Client: The target is a DnaA N-terminal domain-containing protein from Chloroflexota.

Target sequence: MEKKLPKIWNDLLLEIEDKFLKEVLSDIERVNIGNMISTDVRMTFKTNESFKLFNLSIRNENSRRVIEKLFVDTFGKDISIVVDPPNNLND

Starting minibinder: SEKLVKKELKELEKENPKAAKFARRFIRELKKRGESKGETAAAGSFAISLIIEAVAQGDFFSDN

Folding the sequences together gives this model.
Amino acid sequence: MEKKLPKIWNDLLLEIEDKFLKEVLSDIERVNIGNMISTDVRMTFKTNESFKLFNLSIRNENSRRVIEKLFVDTFGKDISIVVDPPNNLND
Amino acid sequence: SEKLVKKELKELEKENPKAAKFARRFIRELKKRGESKGETAAAGSFAISLIIEAVAQGDFFSDN
């Protein structure tokens, strides 16, 4: 059950038109979505390669804008994106 | 576009074969999605440029 991704995440993946981003975000092992007080979207990647590619994408101005718009459009509120490498340890 | 991707992969392989293997795997997955060859090549070229930058900074495959 905890290994399954939330439905909203699978819906987000379907909306991605950019092939690079779709492949990177498809390599996600776990997504945790925050609570009523603050909305964090915490993503744990399956591989270190996808984790590093995502972090590099955020540093690329054009890719960052696409990513931020995608997340805002999907979650519809003020969110924080937190990314974790493949997790053999909690957190 | 495709020609550029092939050239970039060849250069990356010389510098970091593990990174080149990942780049080739990633491009293979892009091709499976079966859309435009142009969009696939563009996405592949972008991925390679990010990987090259990571290798140069010691981030990608520099740790065990």
């Amino acid at each position: 059950m905890e290994k399954k991704l939330p439905k909203i995440w699978n819906d987000l993946l379907l909306e991605i038109e950019d092939k690079f981003l779709k492949e990177v975000l498809s390599d996600i092992e776990r997504v945790n979505i925050g609570n009523m007080i603050s909305t964090d979207v915490r993503m744990t990647f399956k591989t270190n390669e996808s984790f590093k590619l995502f972090n590099l994408s955020i540093r690329n101005e054009n890719s960052r804008r696409v990513i931020e718009k995608l997340f805002v459009d999907t979650f519809g509120k003020d969110i924080s994106i937190v990314v974790d490498p493949p997790n053999n340890l909690n957190d | 576009s495709e020609k550029l991707v092939k050239k970039e992969l060849k250069e990356l392989e010389k510098e970091n074969p593990k990174a080149a293997k990942f780049a080739r795997r990633f491009i293979r997955e892009l091709k499976k999605r079966g859309e435009s060859k142009g969009e696939t090549a563009a996405a592949g070229s972008f991925a390679i440029s990010l990987i090259i930058e990571a290798v140069a900074q010691g981030d990608f495959f520099s740790d065990n």

Consultant: All structures and binding outcomes discussed here are computed, not measured.

Client: The first trial is L30Y, in the binder's second helix, where Leu30 rests against the target's Glu23. What is your verdict?

Consultant: Unfavourable; predicted binding goes down, and the starting design remains the reference, our best so far. The variant cannot be placed reliably on the target, so its contacts are unknown. The larger ring may be hard to accommodate.

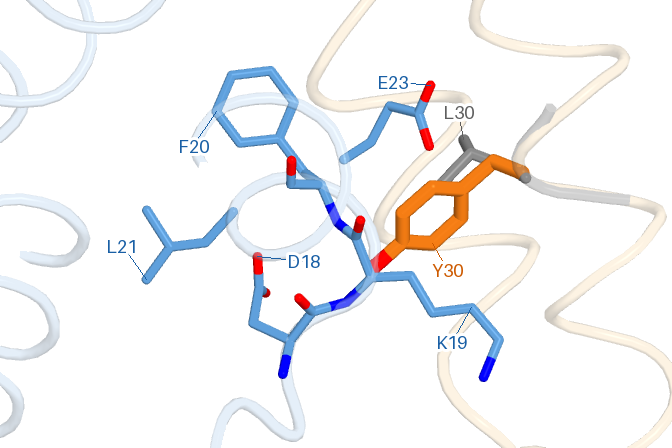
L30Y overlaid on the earlier design's pose, with the old side chain gray, the new one orange, and target Asp18, Lys19, Phe20, Leu21 and Glu23 blue. Here and below, any dashes link polar atoms that lie close in one sampled model; the discussion ignores those that don't recur across predictions.

Client: I52M changes a third-helix residue with no lasting target contact. I claim the variant and the reference bind about equally. True or false?

Consultant: False; the variant is predicted to bind better and becomes the reference. Met52 has no lasting contact with the target either, so the contacts don't explain the gain.

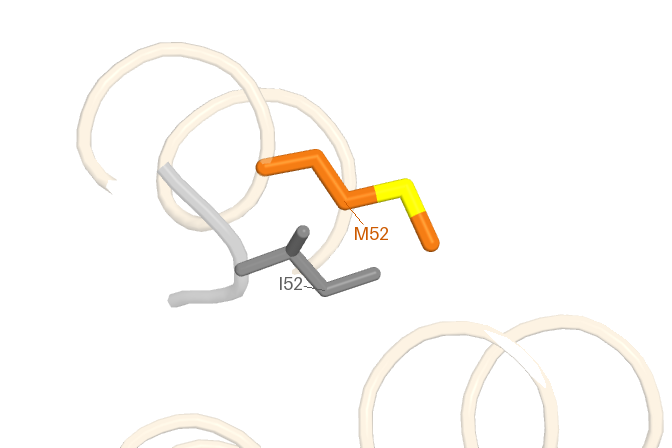
I52M, with no target residue near enough to draw.

Client: Glu29, in the second helix, lies near the target's similarly charged Glu23. Is E29R expected to enhance or reduce affinity?

Consultant: It is expected to enhance it greatly, and is carried forward. Arg29 lies against target Glu23, forms salt bridges with it and Asp27, and hydrogen-bonds to Thr47 and Ser50. The gain probably comes from replacing repulsion with a network of attractions.

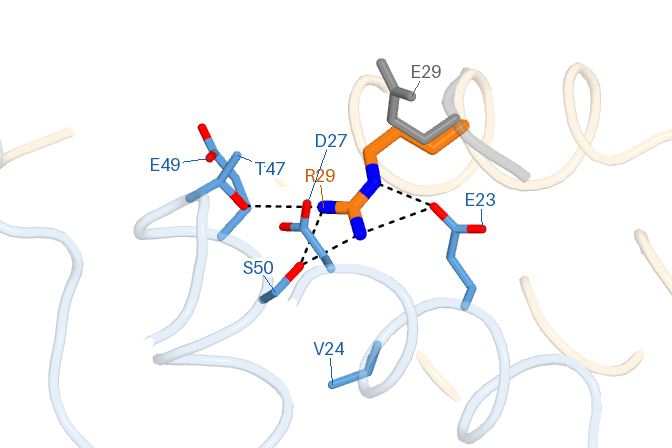
E29R with target Glu23, Val24, Asp27, Thr47, Glu49 and Ser50.

Client: Leu50, in the third helix, touches target Phe20, Leu56, Ser57 and Asn60. Is the L50R variant a weaker or stronger partner?

Consultant: Much weaker, the prediction suggests. Arg50 hydrogen-bonds to target Asn60 and Ser63 but leaves Phe20, Leu56 and Ser57. Elsewhere, binder Glu39 and Glu53 gain polar contacts, while binder Phe22 and Gln57 lose contacts. The new bonds apparently cannot repay the cost of putting a charge in a greasy site.

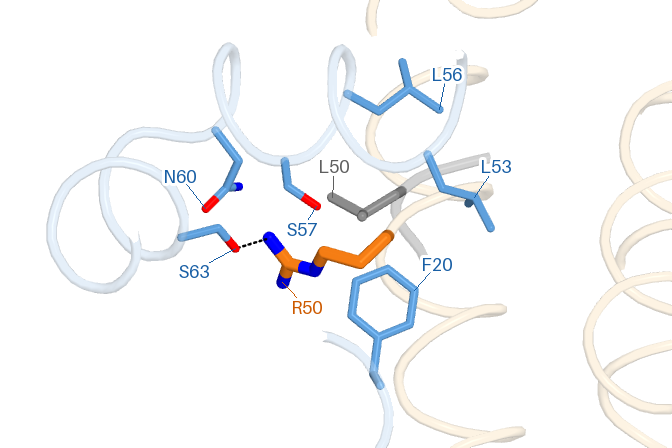
L50R with target Phe20, Leu53, Leu56, Ser57, Asn60 and Ser63.

Client: Gln57, in the same helix, hydrogen-bonds to target Arg59. Can the Q57D variant out-bind the reference?

Consultant: No, it is predicted to tie, so the reference stands. Asp57 only grazes Arg59, and binder Arg25 loses its packing against target Glu49. Aspartate has a suitable charge but may be too short to use it.

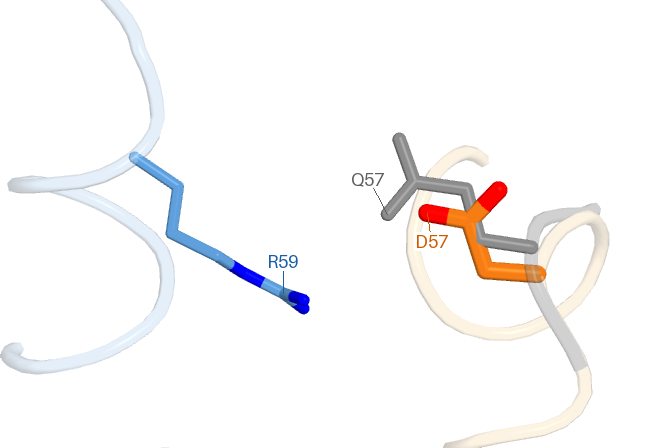
Q57D beside target Arg59.

Client: Phe22, in the second helix, lies against target Glu49, Lys52 and Leu53. I claim F22Q makes a better binder. Do you agree?

Consultant: I disagree; computed binding is about equal. Gln22 merely brushes Glu49 and Lys52, which suggests that the ring's contacts contribute little overall.

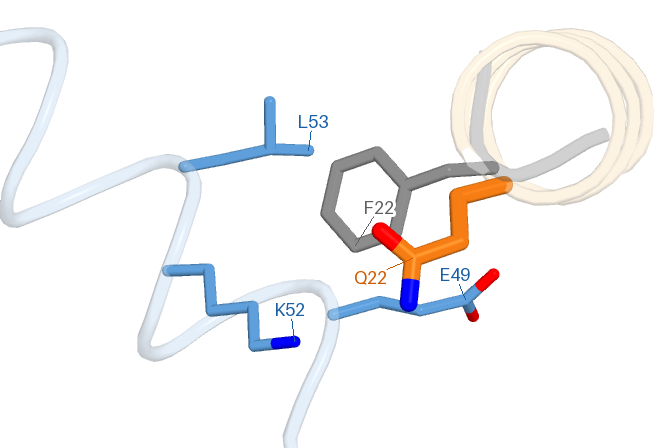
F22Q with target Glu49, Lys52 and Leu53.

Client: R29N replaces the arginine that engages target Glu23, Asp27, Thr47 and Ser50. How do you judge it?

Consultant: Very unfavourable; predicted binding drops sharply. Asn29 keeps only a glancing contact with Glu23. Short and neutral, it seems to lack both the reach and the charge for this acidic patch.

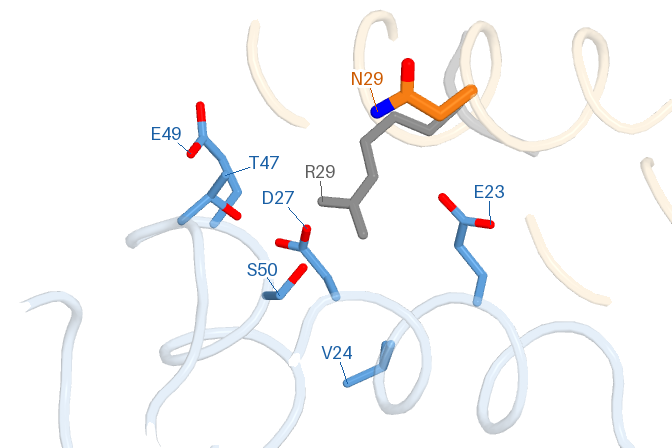
R29N with target Glu23, Val24, Asp27, Thr47, Glu49 and Ser50.

Client: L50M swaps the leucine lying against target Phe20, Leu56, Ser57 and Asn60. Binding stays about equal: true or false?

Consultant: False; modelled binding is worse. Met50 keeps those partners except Asn60, and binder Thr40 and the Leu30 backbone gain hydrogen bonds to target Lys19. Being hydrophobic appears insufficient here; branched leucine may fit better than a flexible chain.

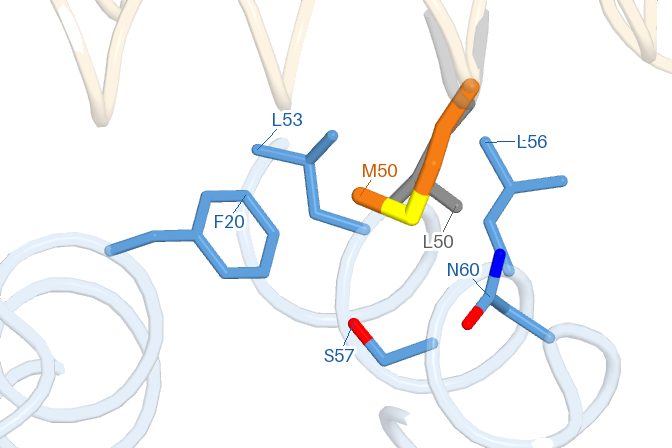
L50M with target Phe20, Leu53, Leu56, Ser57 and Asn60.

Client: Phe26, in the second helix, nestles among target Phe20, Glu23, Val24 and Leu53. Should F26Y enhance or reduce affinity?

Consultant: It is expected to reduce it severely. No dependable bound arrangement emerges, so any reason is tentative. The added hydroxyl may crowd this largely nonpolar site, or be buried without a hydrogen-bond partner.

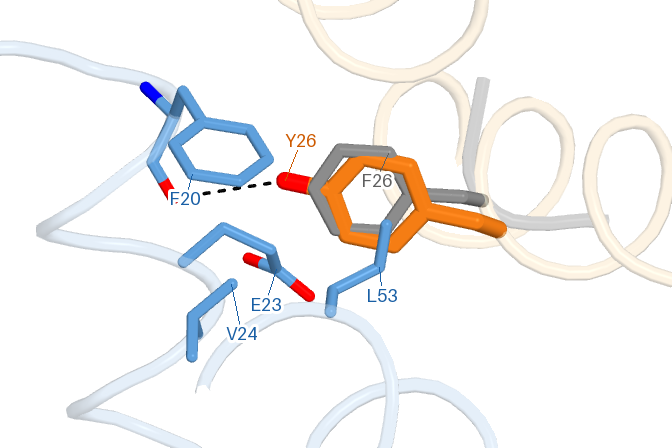
F26Y with target Phe20, Glu23, Val24 and Leu53.

Client: Binder Asp59, in the loop after the third helix, forms a salt bridge with target Arg59. Does D59N make a weaker or stronger partner?

Consultant: Neither, by prediction. Asn59 hardly reaches the arginine. Meanwhile, target Glu49 loses its contacts with binder Arg25 and gains a hydrogen bond involving the backbone at binder Phe26. The loop's salt bridge seems dispensable.

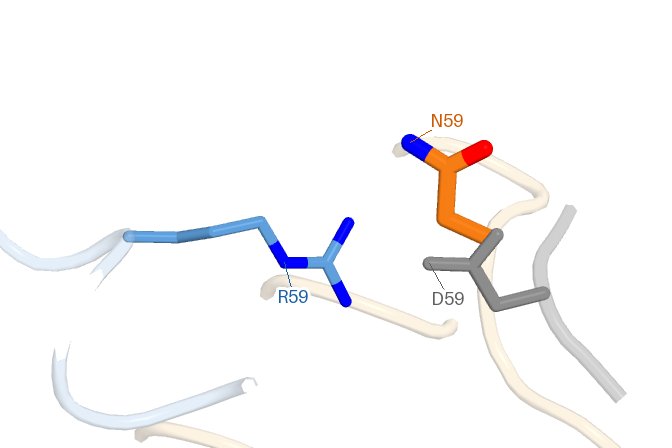
D59N beside target Arg59.

Client: Phe46, in the third helix, leans on target Phe20. Can the F46N variant beat the reference?

Consultant: No, its predicted binding falls short. Asn46 still touches Phe20 and hydrogen-bonds to target Asp18, while binder Glu53 gains a hydrogen bond to target Asn60. A small polar amide probably covers the target's aromatic ring less well.

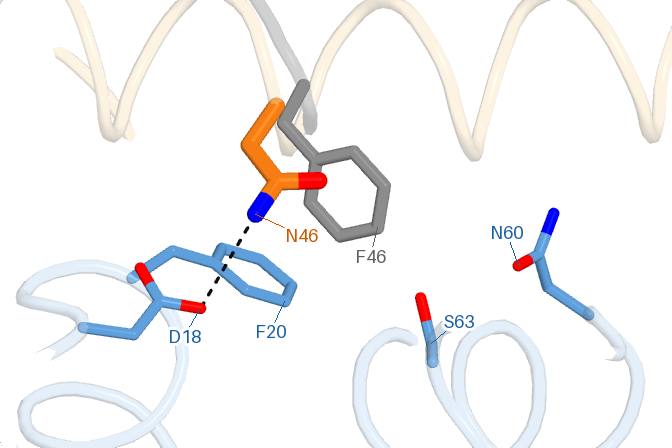
F46N with target Asp18, Phe20, Asn60 and Ser63.

Client: D59Q also replaces the loop aspartate paired with target Arg59. I say it binds better than the reference. Agree or disagree?

Consultant: Disagree; it is predicted to be about equal. Gln59 hydrogen-bonds to that arginine. With both neutral amides tolerated, charge at this position appears to matter little.

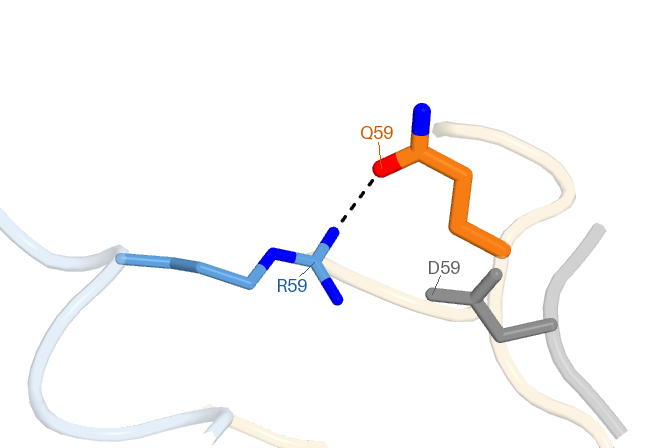
D59Q beside target Arg59.

Client: Ile51, in the third helix, contacts target Leu53. What verdict does I51L get?

Consultant: Neutral; computed binding is flat. Leu51 reaches target Leu56 as well as Leu53, and binder Arg29 gains a hydrogen bond to the target's Glu23 backbone. However, binder Phe22 and Leu50 lose touch with target Leu53 and Asn60, respectively. These shifts may cancel.

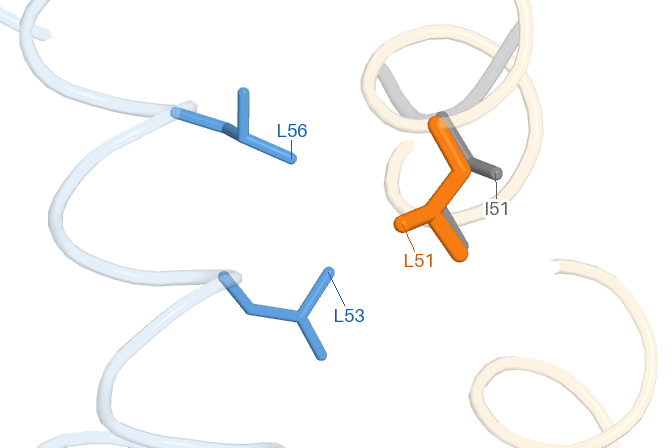
I51L with target Leu53 and Leu56.

Client: Glu35, in the loop between the second and third helices, only skims target Lys19 in the reference. E35L leaves binding about equal: true or false?

Consultant: False; the variant is predicted to bind better and is the new reference. Leu35 settles against Lys19, and binder Phe60 gains contact with target Lys52. Lysine carries a hydrocarbon stem beneath its charge, and covering that may be worth more than a loose electrostatic pairing.

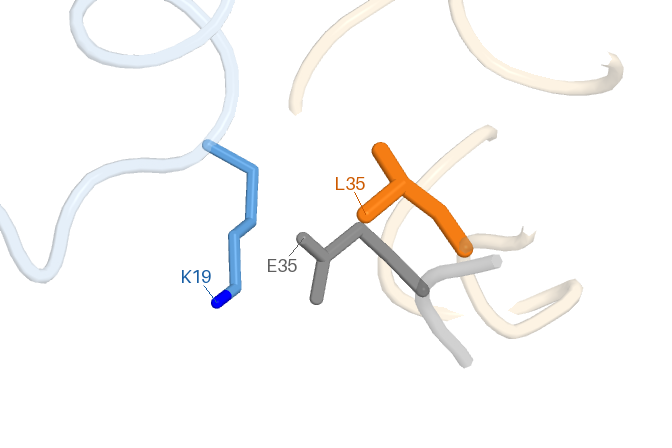
E35L beside target Lys19.

Client: Arg33, in the second helix, has a salt bridge to target Glu23. Do you expect R33E to raise or lower affinity?

Consultant: It is expected to lower it greatly. Glu33 puts a negative charge beside Glu23, and binder Phe60 loses contact with target Lys52. Attraction probably turns into repulsion, mirroring the E29R trial.

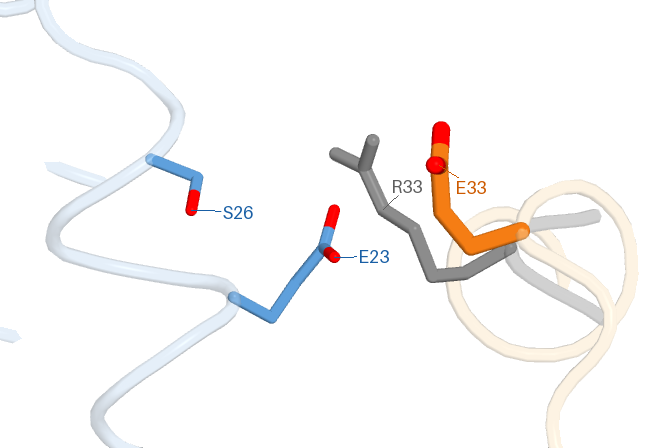
R33E with target Glu23 and Ser26.

Client: I51L comes up again, now on the reference carrying Leu35, where Ile51 still touches target Leu53. A weaker or stronger partner?

Consultant: Apparently neither, as modelled. Leu51 touches only Leu53 this time, and binder Phe60 comes away from target Lys52 and Leu56. Either isomer seems adequate, and Ile51 stays.

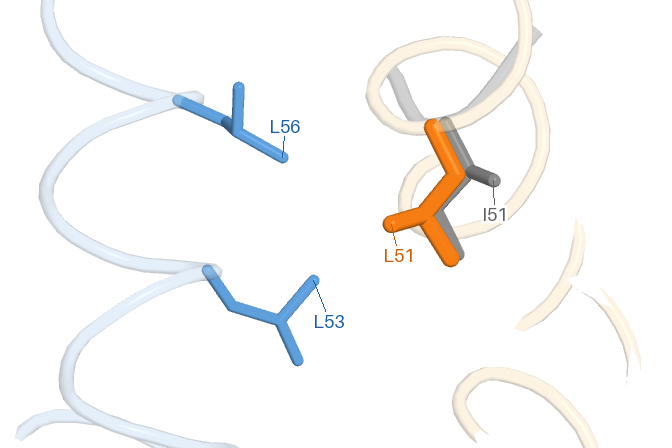
I51L with target Leu53 and Leu56.

Client: Arg29 now bridges to target Glu23, Asp27 and Glu49 and hydrogen-bonds to Ser50. Can the R29K variant out-bind the reference?

Consultant: No, it is predicted to fall far short. Lys29 rests against Glu23 but makes none of those bonds. Positive charge alone seems insufficient: arginine's broad guanidinium group can engage several partners across a span that lysine's single amino group probably cannot.

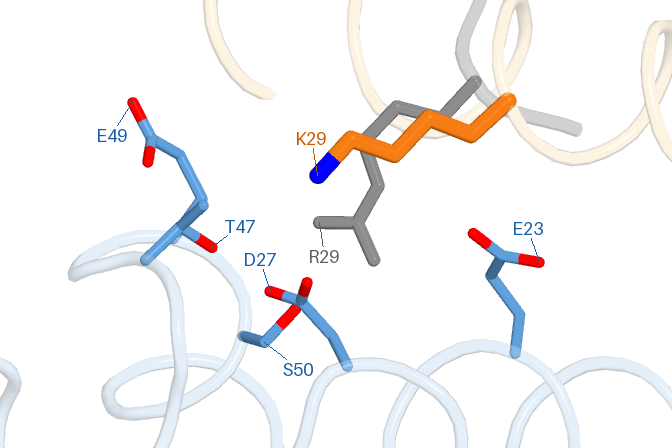
R29K with target Glu23, Asp27, Thr47, Glu49 and Ser50.

Client: Phe60, in the loop after the third helix, sits against target Lys52 and Leu56. I claim F60E makes a better binder. Do you agree?

Consultant: I agree; predicted binding improves, and the edit is kept. Glu60 itself scarcely meets Lys52, but binder Asp59 gains a salt bridge to that lysine and binder Phe61 comes to rest against it. The benefit may arise indirectly, as the loop resettles.

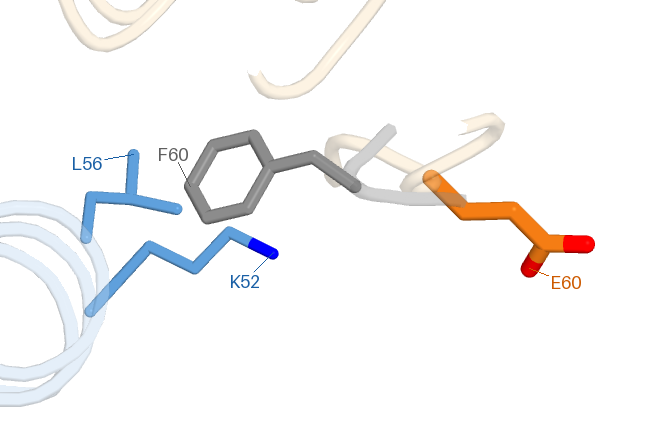
F60E with target Lys52 and Leu56.

Client: F46I replaces the third-helix ring that leans on target Phe20. Your verdict?

Consultant: Neutral; predicted binding is flat, and Phe46 stays. Ile46 maintains the contact with Phe20. Since asparagine fares worse, the position seems to need hydrophobic bulk, though not necessarily a ring.

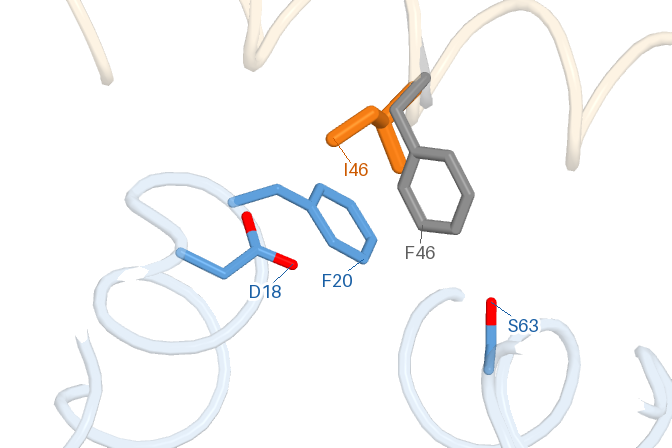
F46I with target Asp18, Phe20 and Ser63.

Client: Which design is best overall?

Consultant: The one carrying E29R, E35L, I52M and F60E. It is predicted to bind far better than the start, with a confidently modelled interface.

Its sequence: SEKLVKKELKELEKENPKAAKFARRFIRRLKKRGLSKGETAAAGSFAISLIMEAVAQGDEFSDN

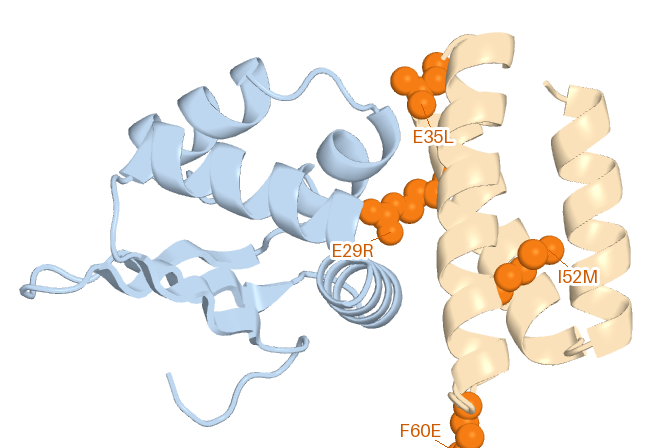
The whole final complex, with the target pale blue, the binder pale orange, and side chains that differ from the start as orange spheres.

Client: So what does this target want from a binder?

Consultant: The predictions favor a closely fitted hydrophobic centre over target Phe20, Val24, Leu53 and Leu56. On the binder, that means phenylalanine at 26 and leucine at 50, where even similar replacements do worse. There is more freedom at 46, which takes phenylalanine or isoleucine, and at 51, which takes isoleucine or leucine.

Beside that centre, they favor arginines facing the target's acids: binder Arg29 for Glu23, Asp27 and Glu49, and binder Arg33 for Glu23. Around the edges, they prefer leucine at 35 against target Lys19, glutamate at 60 and, for unexplained reasons, methionine at 52. Binder positions 22, 57 and 59 tolerate the edits tried.

They argue against acids at 29 or 33, lysine or asparagine at 29, tyrosine at 26 or 30, and giving up hydrophobic side chains at 46 or 50 in exchange for hydrogen bonds.